Scientist: The surface this antibody Fv covers is a patch of strands, loops and a little helix on a bacterial iron-binding zinc finger CDGSH type domain-containing protein.

The target sequence is: MTPVVEIKVRDHGPYKVTGPVRLIDAEGNTFDVGDGPIALCRCGWSKTKPFCDRTHREEGFESCERASD

The starting Fv is: VH: QVQLQQSGPRLVRPSQTLSLTCAISGDSITSLFILWSWIRQSPSRGLEWLGRTEYLLQWLNDYAVSVKSRITVNPDTSRNQFTLQLNSVTPEDTALYYCARGDDTDSGVSRAYWGQGTLVTVSS VL: QSALTQPASVSGSPGQSITISCTGTSSDIGRGNYVSWYQQHPDKAPKVLLYDVSKRPSGVSSRFSGSKSGNTASLTISGLQAEDQADYHCSSEARGNQIVFGGGTKLTVL

Backbone model:
């Protein structure tokens, strides 16, 4: 069975990625993300991109996305 | 079965450093999307959040503005625990200190697990 | 002074419904801020009743409900029972990665 990767678009926050992934940069190099869920920046303000550093909460990022609309 | 066990001194002299430890069982301090906090309670100020540590592939800390110049919260991955260090204490730091584990949910933080509390008296 | 304002005390009789308010500002409650409620019996740690305004953790009775309007969050306890006699605290996730608490409300069941 192929594991399912879940990417949740969190309200006012990052993409939460659960499941086995390889995260690669534009040159094909792999980030070390371990085996647990990871948080990827959606607000654009993280100082440690592509990873979330909670800047979205500090700056008041607002985004509620729903797939059905 | 997450449990938080606190330890540390109950009496600290003014101007010294208050240090408390919160040992974690049933979970890992490096669990992603988990916030490890210190909260204190006194009759005059009620519940007061002091700060937290969190692992999101890097260690992130946030501290309450009122204590940020005196506080450090340190994770210890080898012992699966985290500590509170509050410098330059005064009698106003006398309080019941709790550690707490919060789940960082999509909709906020659910702090369902608390330590047993440590009453710290700051007095000569 | 607490960042969030709660009444110091409320009372009710068994079977009644009561509501406890928690009022702040737009920066700590009014702009989509997440609000939590805790119950605390004497000599015990706080127990989370609600998070994100109205969500109940597993094991928390549906008699506890929450709402928010403007700068005020509310906890409603329906079907009041003797064991509900306790202190109740609200908290919010304020701007600047801060967590703030209300001053607490003592509920007496008569």
């Amino acid at each position: 069975m192929t594991p399912v990767v879940e990417i949740k678009v969190r309200d006012h926050g990052p993409y939460k990625v659960t499941g086995p992934v390889r995260l690669i940069d534009a040159e094909g190099n792999t980030f070390d993300v371990g085996d647990g869920p990871i948080a990827l920046c959606r607000c654009g303000w993280s100082k440690t991109k592509p990873f979330c550093d909670r800047t979205h909460r500090e700056e008041g990022f607002e985004s509620c996305e729903r797939a059905s609309d | 079965q997450v449990q938080l066990q606190q330890s540390g001194p109950r009496l600290v002299r003014p101007s010294q450093t208050l240090s408390l430890t919160c040992a974690i069982s049933g979970d890992s301090i490096t669990s992603l999307f988990i916030l490890w906090s210190w909260i204190r309670q006194s009759p005059s100020r009620g519940l007061e959040w002091l700060g937290r540590t969190e692992y999101l592939l890097q260690w992130l800390n946030d501290y309450a503005v009122s204590v940020k110049s005196r506080i450090t919260v340190n994770p210890d991955t080898s012992r699966n625990q985290f500590t509170l260090q509050l410098n330059s204490v005064t009698p106003e730091d006398t309080a019941l200190y709790y550690c707490a584990r919060g789940d960082d949910t999509d909709s906020g933080v659910s702090r369902a697990y608390w330590g047993q509390g440590t009453l710290v008296t700051v007095s000569s | 002074q607490s960042a969030l304002t709660q009444p110091a005390s409320v009372s009710g009789s068994p079977g009644q419904s009561i509501t406890i308010s928690c009022t702040g500002t737009s920066s700590d409650i009014g702009r989509g801020n997440y609000v939590s409620w805790y119950q605390q019996h004497p000599d015990k740690a706080p127990k989370v009743l609600l998070y994100d305004v109205s969500k109940r953790p597993s094991g928390v009775s549906s008699r506890f409900s929450g709402s928010k309007s403007g700068n005020t969050a509310s906890l409603t306890i329906s079907g009041l029972q003797a064991e509900d006699q306790a202190d109740y605290h609200c908290s919010s996730e304020a701007r600047g990665n801060q967590i703030v608490f209300g001053g607490g409300t003592k509920l007496t069941v008569l």

Colleague: That patch mixes charged and hydrophobic side chains. All structures and binding effects here are computed predictions, not measurements. Binder residues carry HC or LC for heavy or light chain, and unprefixed residues are the target's. Numbering runs sequentially along each chain.

Scientist: What does HC S107Y do in CDR-H3?

Colleague: It is predicted to improve binding and enters the working design. Serine has no steady partner, whereas tyrosine just reaches D11. CDR-H1 contacts also rearrange, with HC F33 trading P37 and I38 for P14, so the benefit may be partly indirect.

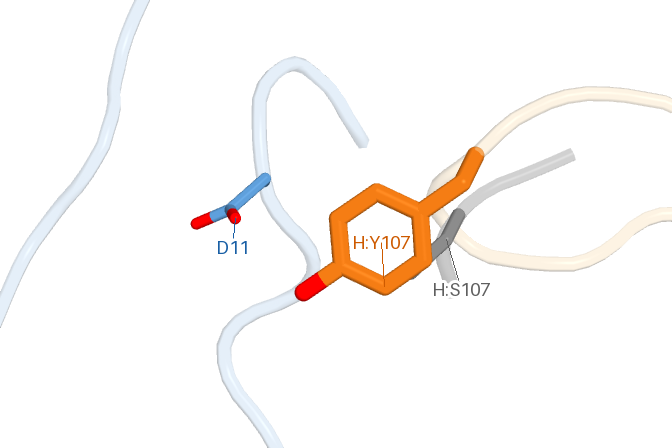
HC S107Y beside D11, with the old side chain gray, the new one orange and target residues blue. The close-ups each come from a single predicted structure, whose polar contacts are dashed; the discussion ignores those that don't recur across predictions.

Scientist: And HC F33Y/L60H with LC N97H?

Colleague: Predicted affinity is much lower. In the working design, HC F33 lies against R10, P14, K16 and A39, HC L60 meets D53, and LC N97 grazes the target. The variant has no reliable pose, and no single substitution can be blamed.

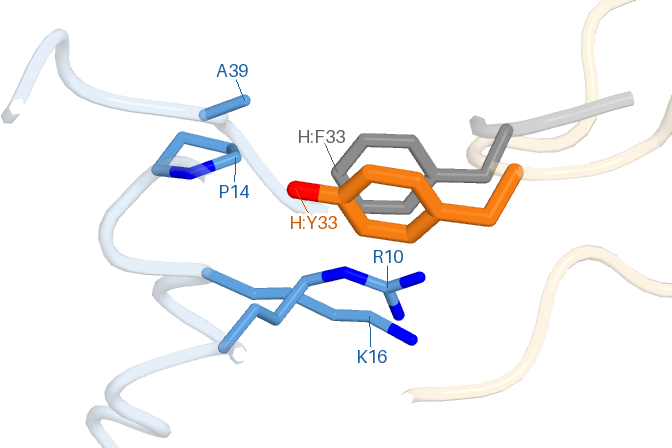
HC F33Y with R10, P14, K16 and A39.

Scientist: What about HC L60F alone, in CDR-H2?

Colleague: It is expected to reduce affinity. The ring keeps D53 and adds R54, but HC L57 loses V33 and HC Q58 loses its hydrogen bond and packing with T48. The extra bulk may unsettle this version of the loop.

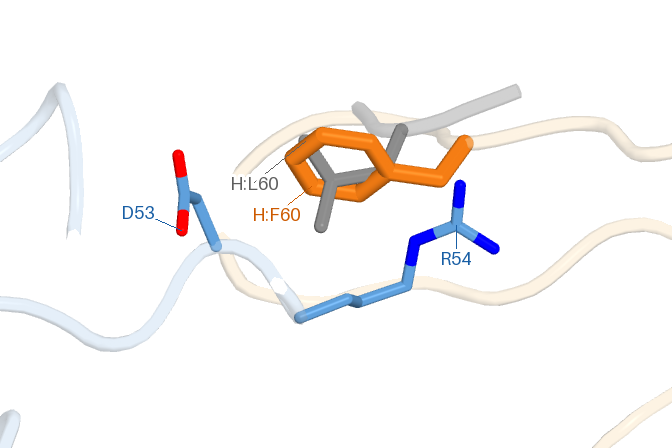
HC L60F beside D53 and R54.

Scientist: How does HC Y107D/G108L with LC N97G fare?

Colleague: This set is predicted to impair binding. The pose shifts, HC D107 brushes K8 instead of D11, and the other two positions lose their light contact with the R57 region. Their separate effects are unresolved.

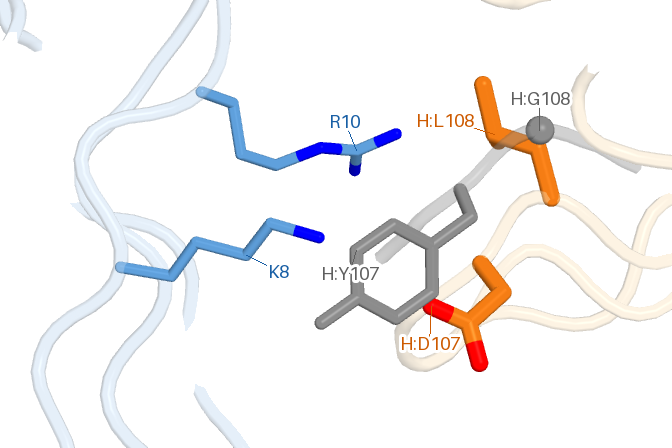
HC Y107D/G108L near K8 and R10, with the old binder laid onto the new pose.

Scientist: And LC N97D by itself, in CDR-L3?

Colleague: Predicted affinity is far lower, and no dependable pose emerges. The asparagine skims R54, R57 and E58. An aspartate might be repelled by E58 despite the nearby arginines, but that is conjecture.

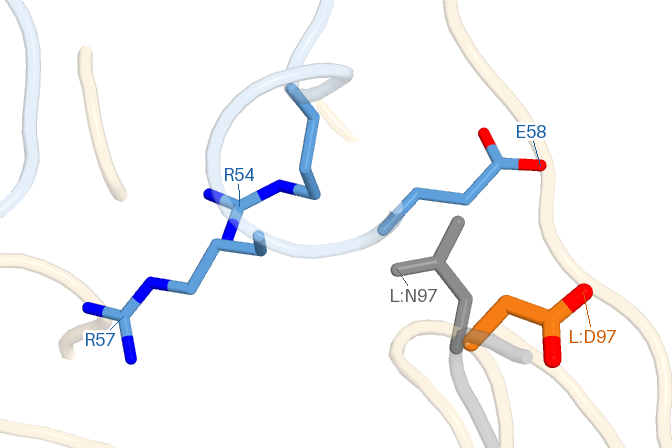
LC N97D near R54, R57 and E58, with the variant laid onto the earlier pose.

Scientist: What happens with HC L32I in CDR-H1?

Colleague: It is expected to enhance affinity and is carried forward. Isoleucine keeps P37 and I38 while giving up K16, and LC N97 gains packing against E58. Branching nearer the backbone may suit this hydrophobic spot.

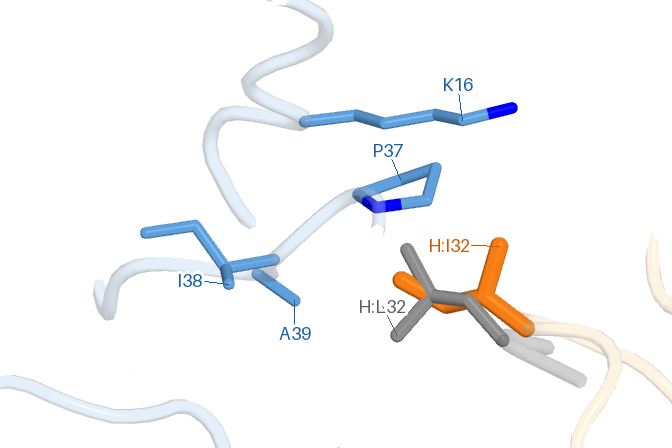
HC L32I with K16, P37, I38 and A39.

Scientist: What about HC D104W in CDR-H3?

Colleague: It is predicted to impair binding severely. The backbone hydrogen bond to R10 survives, but salt bridges to R54 and R57 give way to packing against H56 and R57. Neither the ring nor new salt bridges elsewhere seem to replace that well-placed charge.

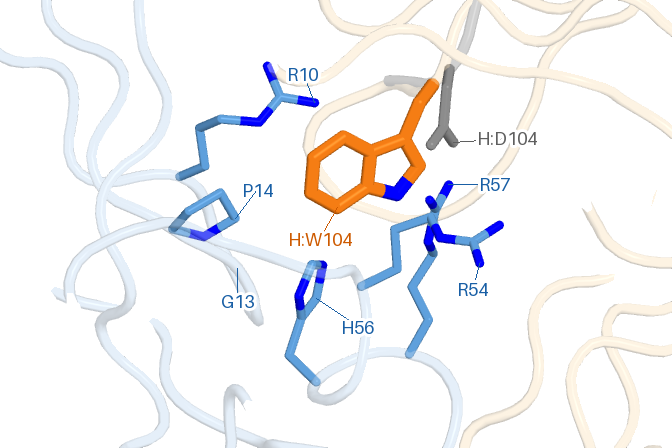
HC D104W among R10, R54, H56 and R57.

Scientist: And HC L57H in CDR-H2?

Colleague: Predicted affinity is lower. Leucine rests against V33, I38 and F51. Histidine keeps the latter two and hydrogen bonds to the A39 backbone, while HC Q58 loses its T48 packing. Here the new bond apparently does not repay the lost packing.

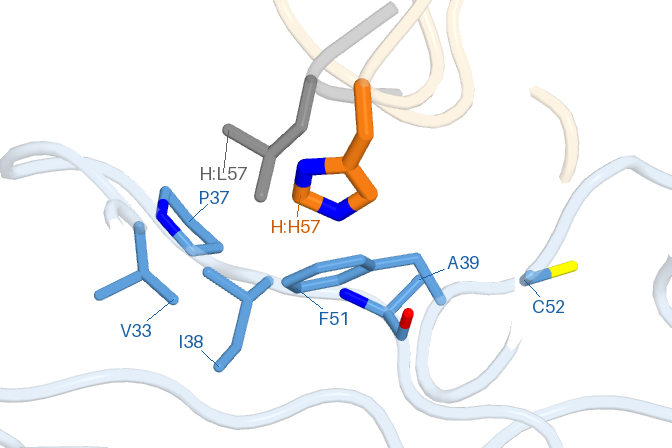
HC L57H with V33, I38, A39 and F51.

Scientist: How about HC L57F?

Colleague: That is expected to reduce affinity sharply. Phenylalanine meets V33, I38 and F51 just as leucine does, so the contacts do not explain the result.

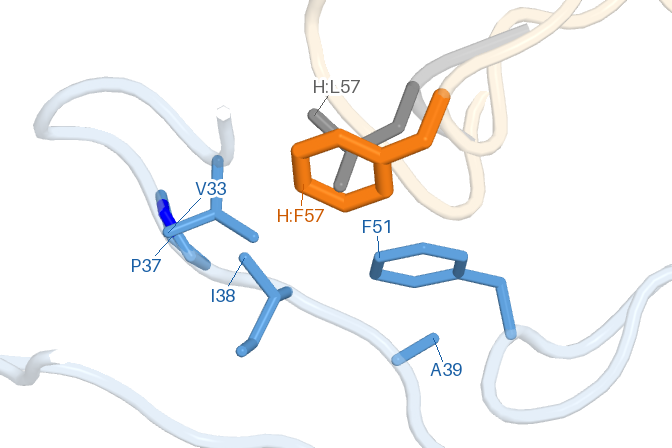
HC L57F beside V33, I38 and F51.

Scientist: What comes of HC I32N/F33E/Y107W?

Colleague: Predicted affinity is much lower, with no trustworthy pose. Two hydrophobic CDR-H1 residues covering P14 and P37 through A39 turn polar, and the tyrosine that now hydrogen bonds to D11 is replaced. Any of these could contribute.

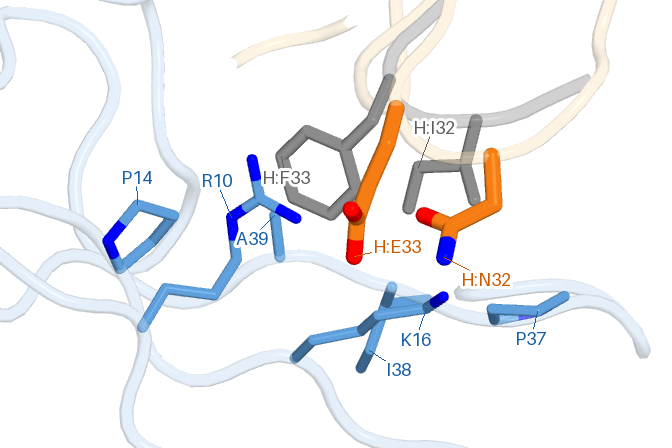
HC I32N/F33E near P14, K16, P37 and I38, with the variant laid onto the earlier pose.

Scientist: And HC D104L?

Colleague: Leucine is predicted to impair binding. Like tryptophan, it retains the backbone bond to R10 but cannot form salt bridges with R54 and R57. Both results suggest that the carboxylate matters.

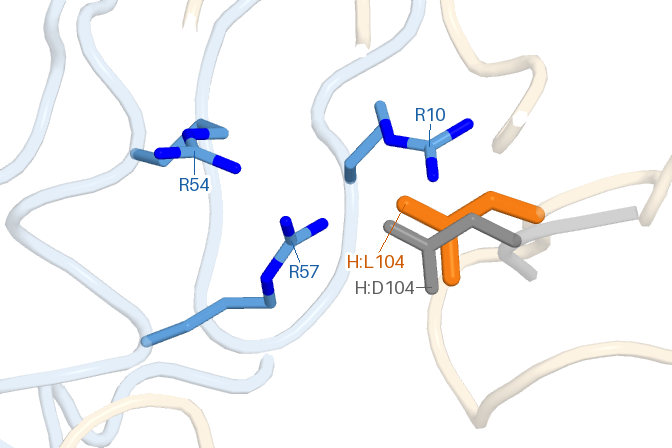
HC D104L with R10, R54 and R57.

Scientist: What does HC E54Y/L57H/L60F do to CDR-H2?

Colleague: It is predicted to improve binding greatly and becomes the working design. HC Y54 packs against R54 in place of a salt bridge. HC H57 leaves V33 and I38, keeps F51, and takes over the T48 hydrogen bond and packing from HC Q58. HC F60 holds D53 but not R54. Elsewhere, HC D106 gains a hydrogen bond to the D11 backbone, and the LC G96 backbone gains one to E58.

Two of these substitutions lower predicted affinity individually, so context seems important. HC E54Y never appears alone and cannot take sole credit.

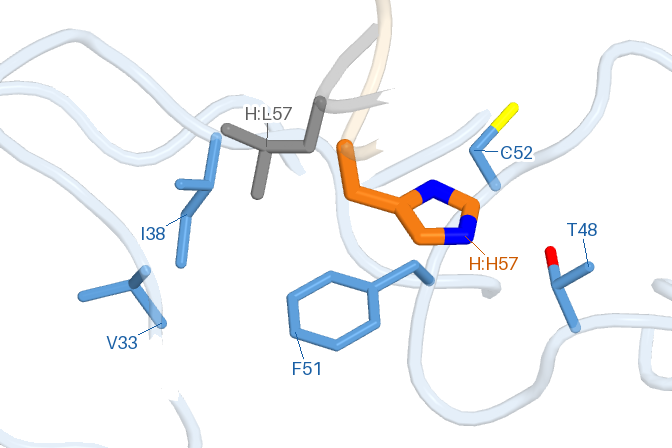
HC L57H with V33, I38, T48 and F51.

Scientist: How about HC F60V/D104Y with LC Y34E?

Colleague: Together they are expected to reduce affinity greatly, and the pose is uncertain. They remove the ring against D53, the charge paired with R54 and R57, and a CDR-L1 tyrosine grazing H12 and R57. Losing HC D104 plausibly contributes, given its single substitutions.

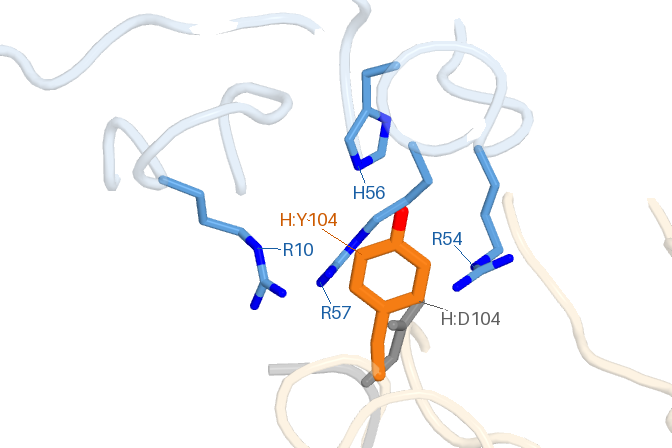
HC D104Y near R10, R54 and R57, with the variant laid onto the earlier pose.

Scientist: And HC F33E/Y107Q/V109Q?

Colleague: Predicted affinity is lower. HC E33 forms salt bridges with R10 and K16 but abandons P14 and A39. Neither glutamine finds a steady partner, so HC Y107's hold on D11 and H12 goes, as does HC V109's faint contact with R54. The new charge pairs apparently cannot cover the combined losses.

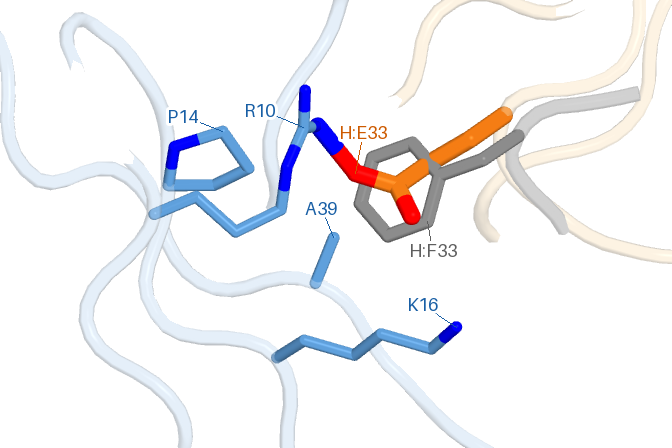
HC F33E among R10, P14, K16 and A39.

Scientist: What about HC D106E in CDR-H3?

Colleague: Predicted affinity is essentially unchanged, and aspartate stays. Glutamate preserves the packing with R10 and D11 and the hydrogen bond to the D11 backbone, still close to that residue's negative charge. The R10 salt bridge disappears, suggesting it is dispensable.

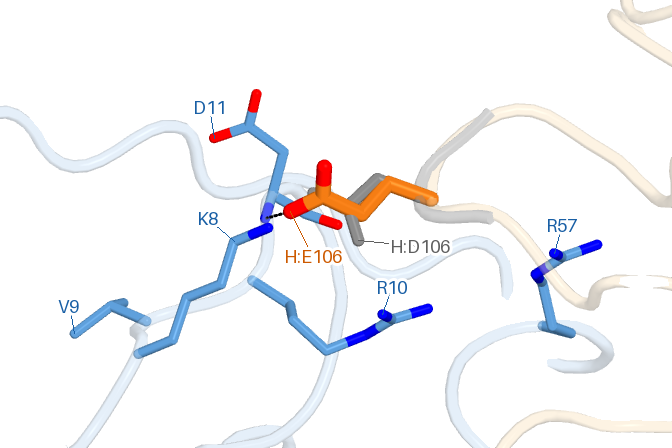
HC D106E beside R10 and D11.

Scientist: How does HC H57V/F60Y/D106W fare?

Colleague: It is predicted to impair binding strongly. HC V57 keeps F51 but loses T48, although HC Y60 hydrogen bonds to T48 while retaining D53. HC W106 only brushes D11 and R57, giving up aspartate's close contacts with R10 and D11. The cost could lie in either loop.

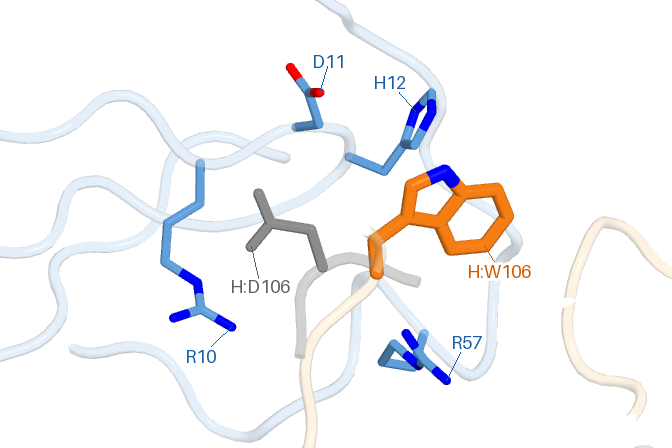
HC D106W with R10, D11, H12 and R57.

Scientist: And HC F60Q?

Colleague: Glutamine is expected to reduce affinity. It merely skims T48 and D53, whereas phenylalanine sits against D53. A flexible polar side chain probably offers less packing surface than the ring.

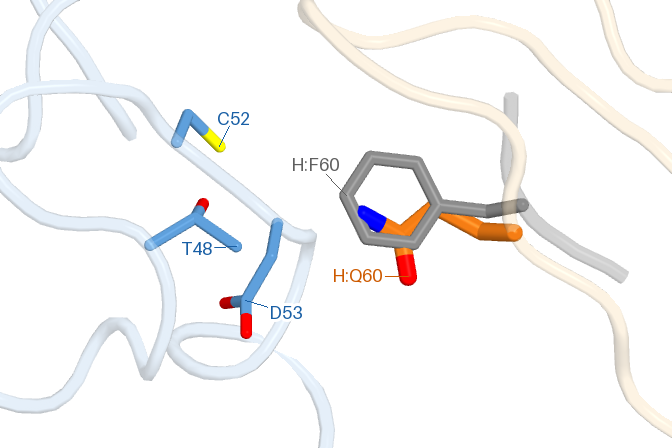
HC F60Q near T48, C52 and D53.

Scientist: What does HC H57F do?

Colleague: Predicted affinity is far lower. Phenylalanine keeps F51 and reaches V33 and I38, but loses the packing and hydrogen bond with T48. That loss may be only part of the reason, since phenylalanine also fares poorly against leucine.

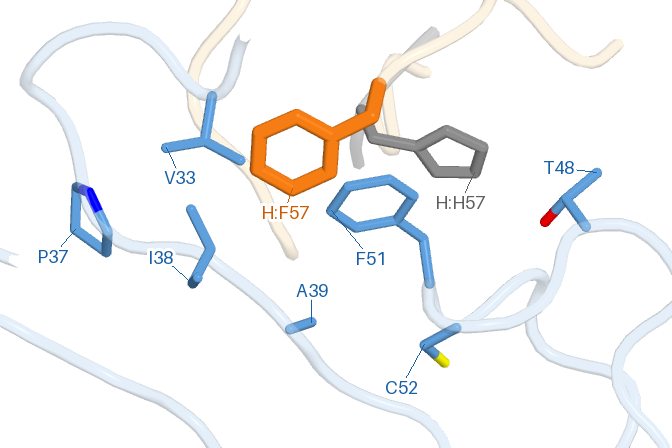
HC H57F with V33, I38, T48 and F51.

Scientist: Which design ranks highest overall?

Colleague: The one carrying HC L32I/E54Y/L57H/L60F/S107Y and the original LC. Its predicted affinity is much higher than the starting design's, and its interface is modelled with confidence.

Its sequence is: VH: QVQLQQSGPRLVRPSQTLSLTCAISGDSITSIFILWSWIRQSPSRGLEWLGRTYYLHQWFNDYAVSVKSRITVNPDTSRNQFTLQLNSVTPEDTALYYCARGDDTDYGVSRAYWGQGTLVTVSS VL: QSALTQPASVSGSPGQSITISCTGTSSDIGRGNYVSWYQQHPDKAPKVLLYDVSKRPSGVSSRFSGSKSGNTASLTISGLQAEDQADYHCSSEARGNQIVFGGGTKLTVL

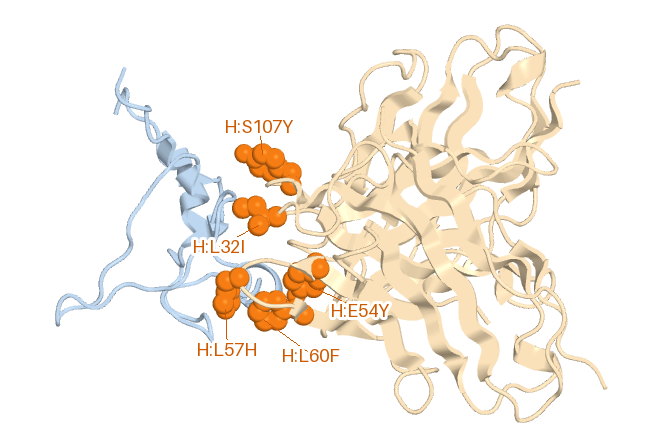
The final complex, with the target pale blue, the binder pale orange and side chains differing from the start as orange spheres.

Scientist: So what does this target want from a binder?

Colleague: The predictions favor an interface carried mainly by the HC loops. In CDR-H3, that means a carboxylate at HC 104 for R54 and R57, either acidic residue at HC 106, and tyrosine at HC 107 against D11 and H12. In CDR-H1, they favor hydrophobic cover, with HC I32 over P37 and I38 and HC F33 over P14 and A39, though the latter is only varied alongside other positions. In CDR-H2, they favor HC Y54, HC H57 and HC F60 as a set, laying rings against R54, F51 and D53 and hydrogen bonding to T48.

They argue against hydrophobic replacements for HC D104, phenylalanine at HC 57, glutamine at HC 60, and aspartate at LC 97 beside E58. They also favor judging CDR-H2 substitutions together, since two that lower predicted affinity alone belong to the highest-ranked design.